Sequence edits in a minibinder against UPF0235 protein RSPPHO_01824

The target is UPF0235 protein RSPPHO_01824, from Alphaproteobacteria.

Target sequence: MIPPASGALPWSVHEDGVWIAVRVTPKARRVGVTGLAREADGTLVLKAGVSAPPEDGKANAALVELLAKSWGVPKRDVTVIQGLTDRRKVVRLAGAVPQVLERLGPWFEALPRL

Starting binder sequence: ESEAERLLAFAIYLIFAYRMNKGNRAVTVELAKENGFSEREARELLRFVLREVARRERAARRKASR

The two are predicted to dock like this:
């Protein structure tokens, strides 16, 4: 369900916003969004590195801050909703879906394919 | 939300699916069918997607040529 089984996109639309599949590298030397990668199961995911360690939700908090800044949205609109203890996570960007898609689409198009 | 808003959101979703997959029409149709549209409906959505992508590309070229 998240991301689409077809592997066409790293995100899907929901009533509460857009849900993005993310793979996080905690304790990363290079902090930031890395690009789009295809996982072994065929799904497409957004890859990001954070300097924070994985414990106690620290990587999740750092990821939220990174993505909110990258997308130009308030942190309160960005939530880790699945994979709280896993490196493969689902992040929700809350908002009116057409506007969220028009913001995210070009941003995702500009990312390198890894 | 309204049915029209949900359909608009889905159409925009398909536009980006098409663009991010190198203009792959089959992937776009498959994604529509995955979301409950019939083959006929998915091909109609693809027609809209192709038209809108072309419109957006023309607008982008005009902006770049200024």
């Amino acid at each position: 369900m998240i991301p689409p089984a077809s592997g066409a996109l790293p995100w899907s639309v929901h009533e509460d916003g857009v849900w993005i599949a993310v793979r996080v590298t905690p304790k990363a030397r290079r902090v930031g969004v890395t690009g789009l990668a295809r996982e072994a199961d065929g799904t497409l995911v957004l890859k990001a590195g954070v300097s924070a360690p994985p414990e106690d939700g620290k990587a999740n908090a750092a990821l939220v801050e990174l993505l909110a800044k990258s997308w130009g949205v308030p942190k309160r609109d960005v939530t880790v909703i699945q994979g709280l203890t896993d490196r493969r996570k689902v992040v929700r960007l809350a908002g009116a879906v057409p506007q969220v898609l028009e913001r995210l689409g070009p941003w995702f198009e500009a990312l390198p394919r890894l | 939300e309204s049915e029209a808003e949900r359909l608009l959101a889905f159409a925009i979703y398909l536009i980006f699916a098409y663009r991010m997959n190198k203009g792959n029409r089959a992937v776009t149709v498959e994604l529509a069918k995955e979301n409950g549209f019939s083959e006929r409906e998915a091909r109609e959505l693809l027609r809209f997607v192709l038209r809108e992508v072309a419109r957006r590309e023309r607008a982008a070229r005009r902006k770049a040529s200024r």

All structures here are modeled, and every effect on binding is a prediction drawn from them rather than a measurement.

1. The starting binder serves as the parent, and its A9L edit makes predicted affinity fall steeply. In the parent, A9 sits on helix 1 and rests against target V97 and P98. With leucine there, the binder cannot be placed reliably on the target. Both side chains are nonpolar, so size is the likely problem: a space that suits a methyl group may not admit three more carbons. The parent is kept.

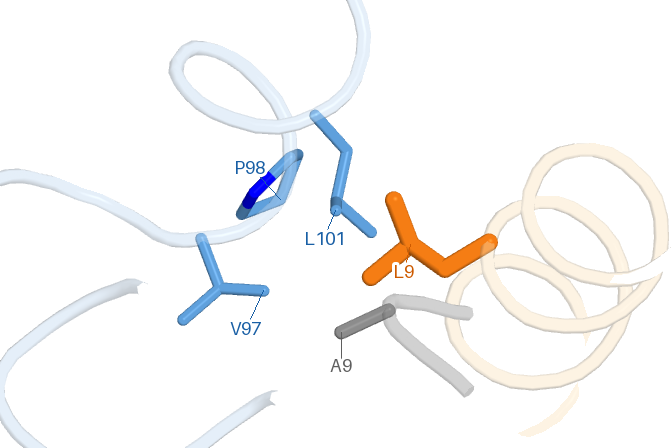
The A9L edit beside target V97, P98 and L101, with the old side chain in gray, the new one in orange and target residues in blue. Throughout, dashed lines are the polar contacts of just the one model drawn; the description keeps to bonds found in a majority of the models.

2. F16D is predicted to be strongly deleterious, and the edit is dropped. The ring of binder F16, on helix 1, lies against target W11 and a helical surface formed by E102, G105, P106 and E109. The aspartate design has no dependable bound model. Aspartate probably fails to cover this broad patch, and its negative charge would sit poorly near the two target glutamates.

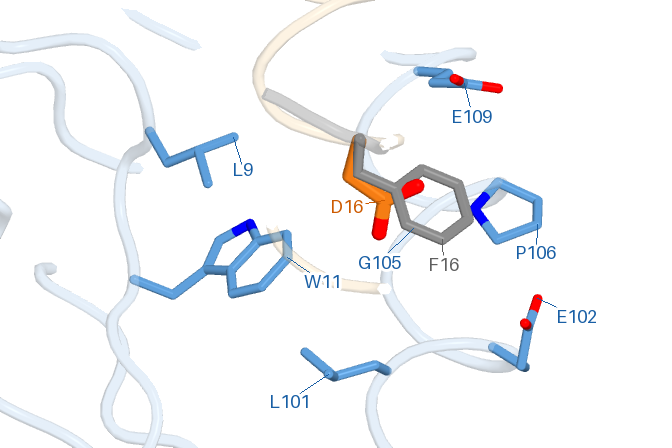
F16D laid onto the parent's pose, with target residues including W11, E102, G105 and E109.

3. Together, M20E and L31W are heavily disfavored by the calculation. In the parent, M20 on helix 1 contacts target L9, F108 and E109, and its backbone hydrogen-bonds to target R113. Binder L31, on helix 2, meets target P4. The edits leave the binding mode uncertain. A charge among nonpolar groups could be responsible, as could the bulk of tryptophan, and neither edit is retained.

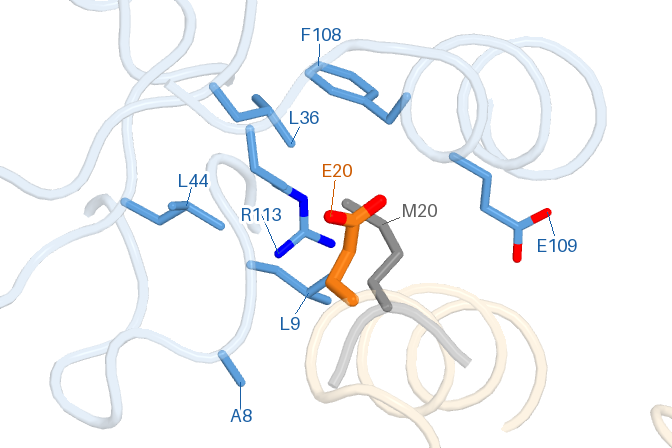
M20E superimposed on the parent's pose, near target L9, F108, E109 and R113.

4. With F16N, predicted affinity falls sharply, so the parent stands. No convincing complex replaces the one in which F16 spans target W11 and the adjacent helix. Asparagine is about the size of aspartate but neutral, so charge repulsion alone cannot account for both results. Loss of the large nonpolar ring is the more likely common cause.

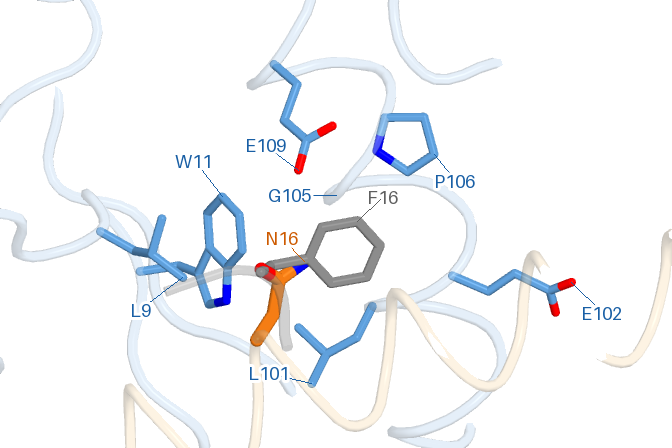
The F16N edit among target residues including W11, E102, G105 and P106.

5. F16K is predicted to diminish binding greatly and is also set aside. Lysine might seem a good partner for target E102 and E109, which flank the parent's F16, yet the calculation finds no trustworthy arrangement. Target G105 has no side chain and presumably leaves a flat surface for a ring to cover. A flexible, charged chain would be a poor substitute there.

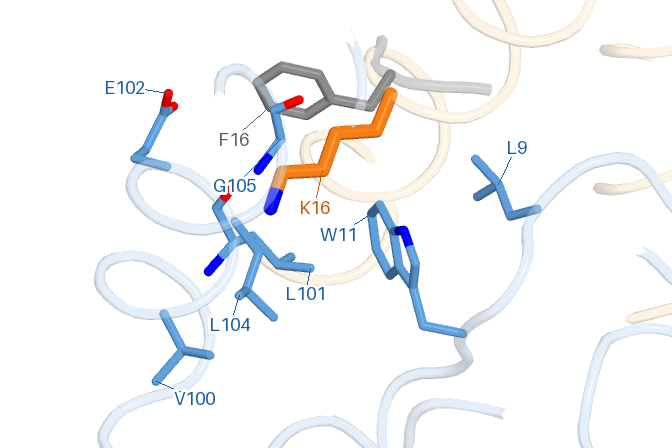
F16K overlaid on the parent's pose, with target W11, L101, E102 and G105 among the residues drawn.

6. The design combining F16N and R19N is strongly disfavored by the calculation. Besides removing the ring, it removes a helix 1 arginine that lies against target E109 and forms a salt bridge with it. The new binder's placement is unresolved. Because F16N already causes a large predicted loss alone, this pair says little about the value of R19. The parent is unchanged.

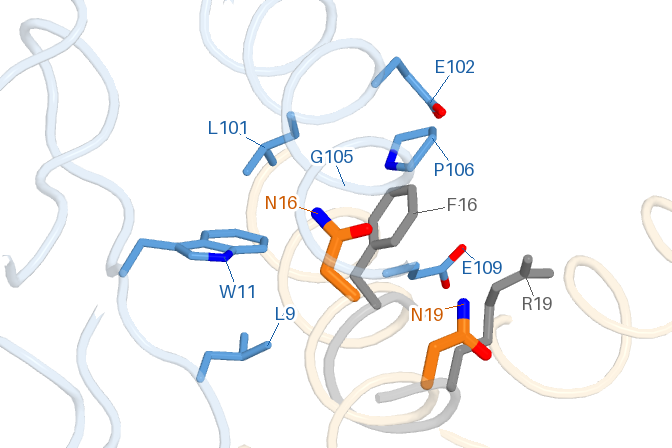
F16N and R19N laid onto the parent's pose, near target W11, E102, P106 and E109.

7. Pairing V27L with R56Y makes predicted affinity fall a long way, and both edits are discarded. In the parent, V27 on helix 2 touches target A8, while R56 on helix 3 forms a salt bridge with target E102. Leucine may crowd the first contact, and tyrosine lacks the positive charge needed for the second. Without a reliable model of the new complex, both explanations remain conjecture.

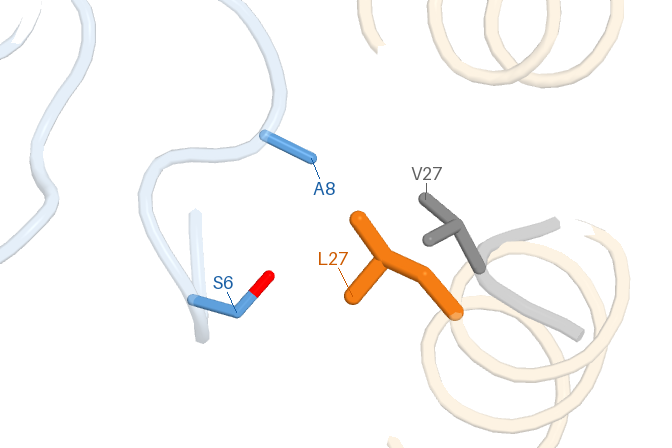
The V27L edit next to target S6 and A8.

8. A9L and Y13L together are predicted to be deleterious, so the parent remains. Binder Y13, on helix 1, reaches across target L9, W11, S12 and V13, and A9 meets target V97 and P98. Leucine would offer less surface than the tyrosine and more bulk than the alanine. The predicted loss is milder than with A9L alone, but neither design settles into a clear binding mode, so contacts cannot explain the difference.

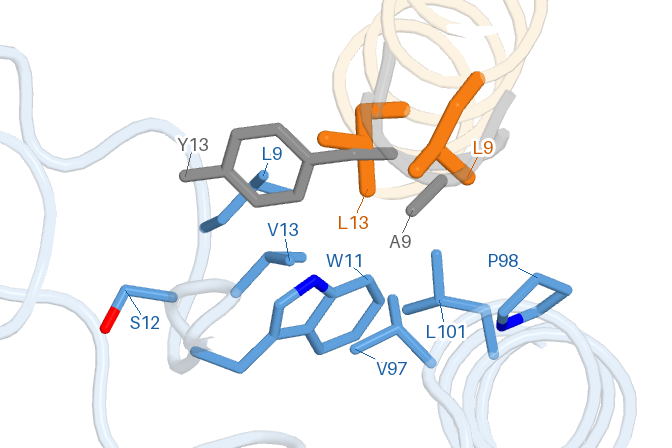
Y13L and A9L with target residues including L9, W11, V13, V97 and P98.

9. E34K is predicted to diminish binding and is not adopted. The parent's E34, on helix 2, hydrogen-bonds to the backbone of target A5, in a loop near the N terminus. A carboxylate can accept a hydrogen bond from a backbone amide, whereas a charged lysine can only donate one. That difference or the charge reversal may matter, though the lysine design's contacts are too uncertain to tell.

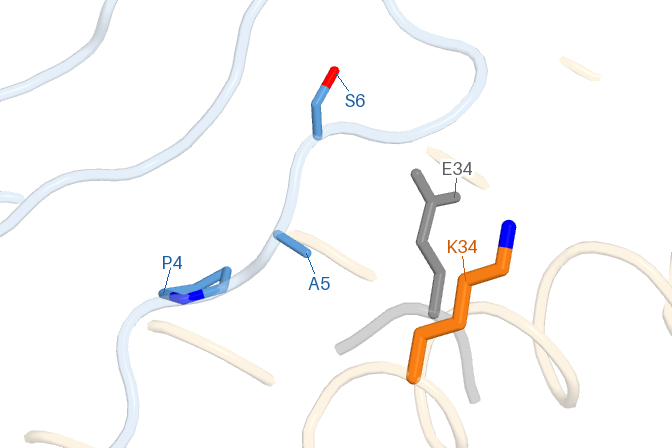
The E34K edit alongside target P4, A5 and S6.

10. On its own, R56Q is predicted to be highly deleterious. Glutamine is polar but uncharged, so it cannot reproduce the salt bridge from binder R56 to target E102, and no well-defined complex emerges. This suggests that the charge or reach of arginine matters here. The same reading fits design 7, where tyrosine takes its place. The parent keeps R56.

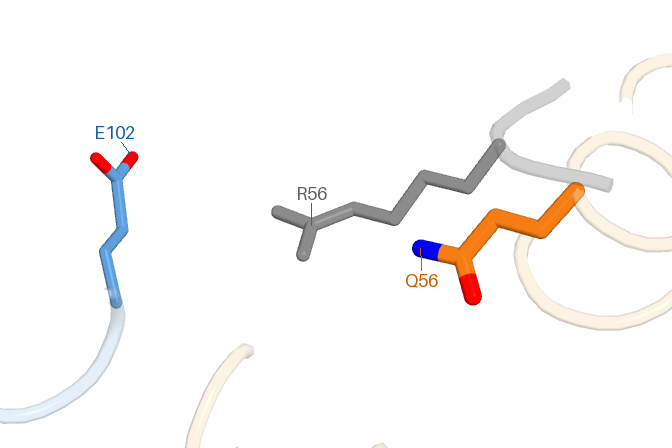
The R56Q edit and target E102.

11. With E1M and F48E, predicted affinity rises. The parent's E1 makes no lasting contact, but M1 lies against target V97 and hydrogen-bonds through its backbone to target E15. Binder E34 also gains a contact with target S6. Position 48, on binder helix 3, has no stable contact before or after. A new anchor at the binder's N terminus is a plausible explanation, although the two edits are not tested separately. This design becomes the parent.

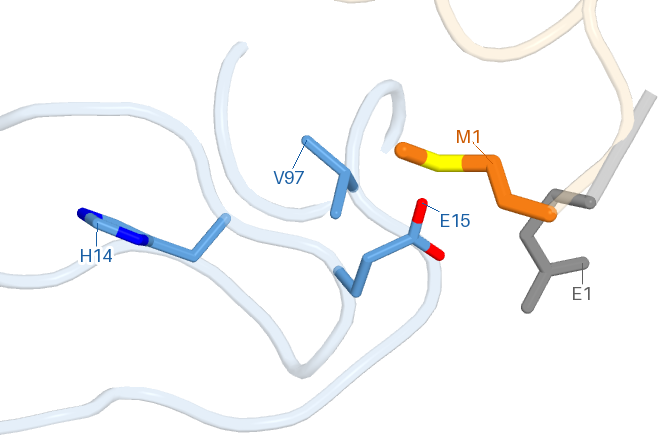
The E1M edit near target H14, E15 and V97.

12. The calculation disfavors E5D combined with E34F. Binder position 5, on helix 1, only grazes target P98 with either acid. E34 contacts target A5 and S6 and hydrogen-bonds to their backbone, whereas F34 leans on target P3 instead. Binder Y13 also loses its hydrogen bond to the target W11 backbone and its contact with S12. Giving up the polar group at position 34 may be the cost, but E5D could contribute. Neither edit carries forward.

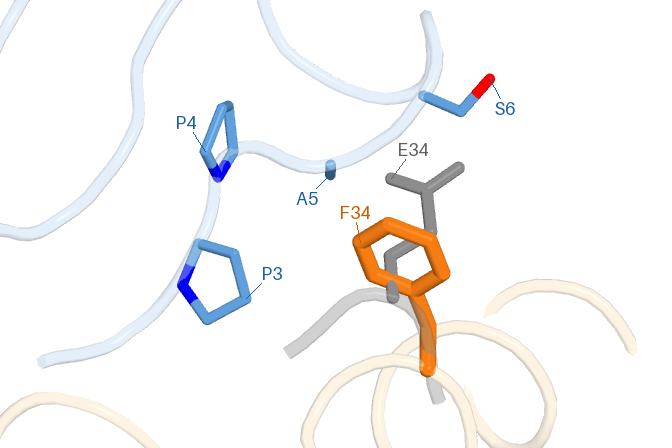
The E34F edit with target P3, P4, A5 and S6.

13. A17G is predicted to boost binding. Binder A17, on helix 1, rests on target L9, which glycine merely brushes. Meanwhile binder L31 gains contacts with target A8 and L9. Glycine usually destabilizes a helix, but removing the methyl group may let this target loop settle against helix 2. The predicted gain comes even though binder Y13 loses the same interactions as in design 12, and E34 no longer packs against target S6. The glycine design is the new parent.

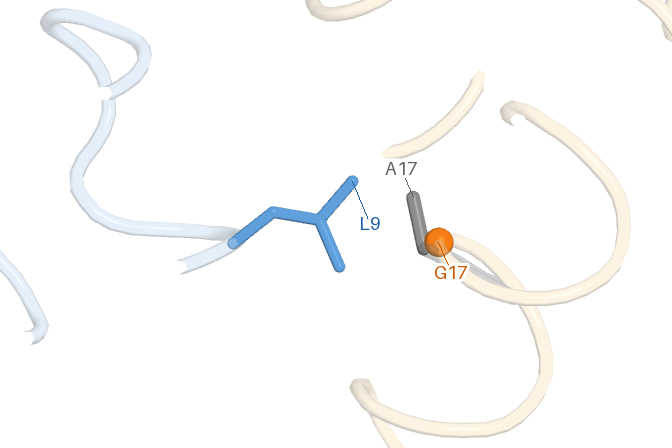
The A17G edit beside target L9.

14. Predicted affinity drops markedly with A9F, which is rejected. The fit of binder A9 against target V97 and P98 gives way to a complex that cannot be modeled with confidence. Phenylalanine thus echoes leucine in design 1. Both results suggest that helix 1 approaches the target too closely here to accommodate a large side chain.

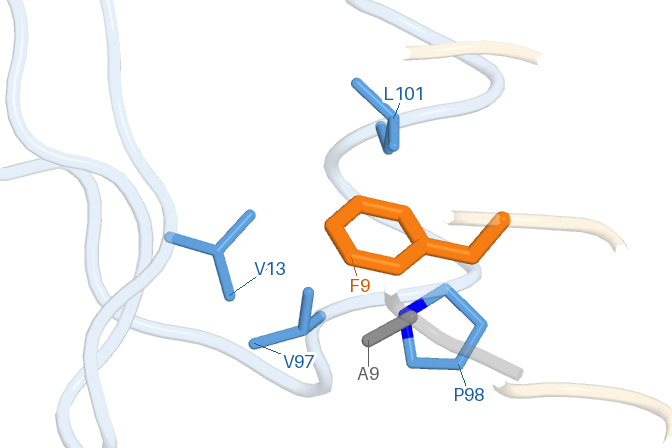
The A9F edit amid target V13, V97, P98 and L101.

15. F10Y with M20L is predicted to diminish binding severely, leaving the parent in place. Binder F10, on helix 1, contacts target V13, while Y10 only skims target E102. M20 nestles among target L9, W11, F108 and E109 and makes a backbone hydrogen bond to R113, whereas L20 holds no consistent contact. Binder N21 also stops packing against target A8. These changes suggest that the binder shifts, perhaps because of the added hydroxyl or because branched leucine cannot follow methionine's path.

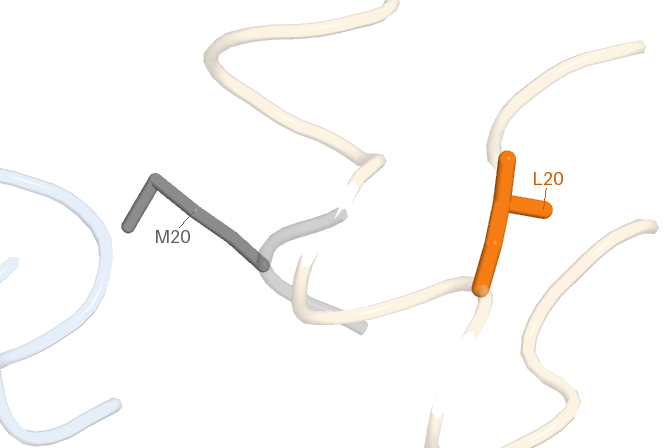
M20L with the parent laid onto the new pose and no target residue within drawing distance.

16. F10I is predicted to be beneficial, and this design takes over as the parent. Isoleucine contacts target V13 just as phenylalanine does, so the contacts do not explain the gain. One possibility is that a compact nonpolar side chain sits more comfortably against this target strand than an aromatic ring.

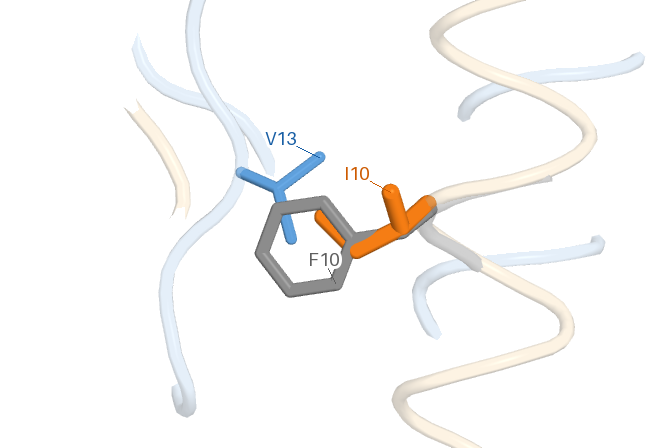
The F10I edit next to target V13.

17. Y13V and F16K together are predicted to be very deleterious and are not kept. In the parent, Y13 covers target L9, W11 and V13, while F16 covers W11 and the helical surface from E102 to E109. With both rings gone, no credible bound arrangement is found. F16K alone gives a large predicted loss in design 5, so the share due to Y13V is unknown.

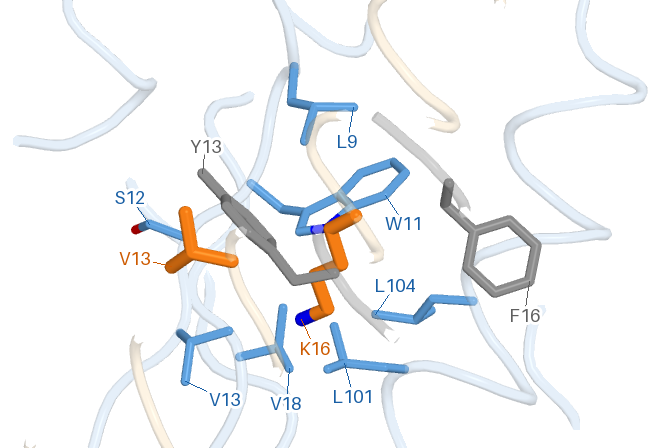
F16K and Y13V laid onto the parent's pose, near target L9, W11, V13 and L101.

18. E34D is predicted to be neutral, and the parent is retained. In this parent, E34 makes only glancing contact with target P4, A5 and S6, and D34 likewise brushes A5 and S6. Shortening the side chain while keeping its carboxylate seems to cost little at such a loose contact. A preference for an acid would also fit designs 9 and 12, although their parents differ.

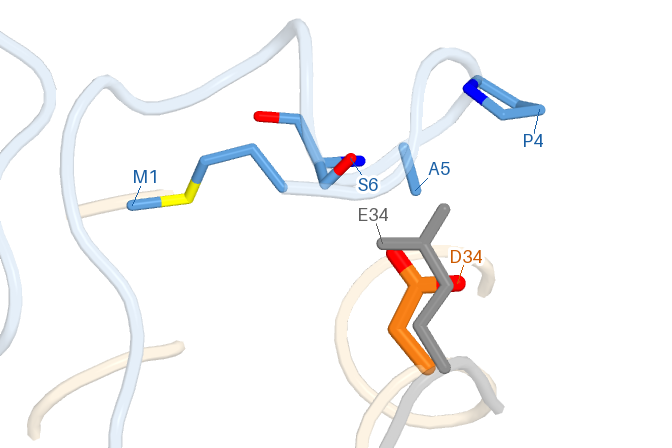
The E34D edit with target M1, P4, A5 and S6.

The best design overall is design 16, which carries E1M, F10I, A17G and F48E. Its predicted affinity is far above that of the starting binder, and its interface is modeled with confidence.

Final binder sequence: MSEAERLLAIAIYLIFGYRMNKGNRAVTVELAKENGFSEREARELLREVLREVARRERAARRKASR

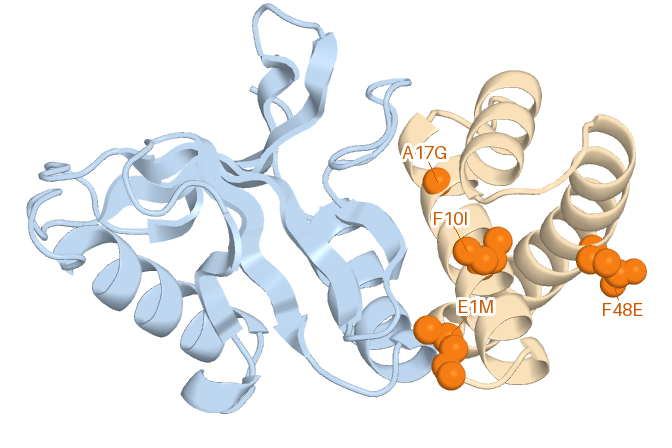
The whole final complex, with the target in pale blue, the binder in pale orange and side chains that differ from the start as orange spheres.

Against this target, the predictions favor a binder whose helix 1 presents a closely fitted, largely nonpolar face. Position 16 calls for a broad hydrophobic side chain such as phenylalanine over target W11, G105 and P106. Binder Y13 and M20 extend that patch across target L9, V13 and F108, although both are changed only in paired edits. Alanine is preferred at position 9, against target V97 and P98, with binder L8 and I12 packing nearby. Smaller residues are also favored at two other positions: isoleucine at 10 and glycine at 17.

Around this core, the favored design pairs binder R56 with target E102 and binder R19 with target E109, with direct support only for R56. Binder N21 and L31 hold the target's N-terminal loop, and either acid serves at position 34. Binder M1, favored together with F48E, reaches target E15 and V97. The predictions argue against bulk at position 9, polar or charged replacements for F16, lysine at position 34 and loss of the positive charge at position 56.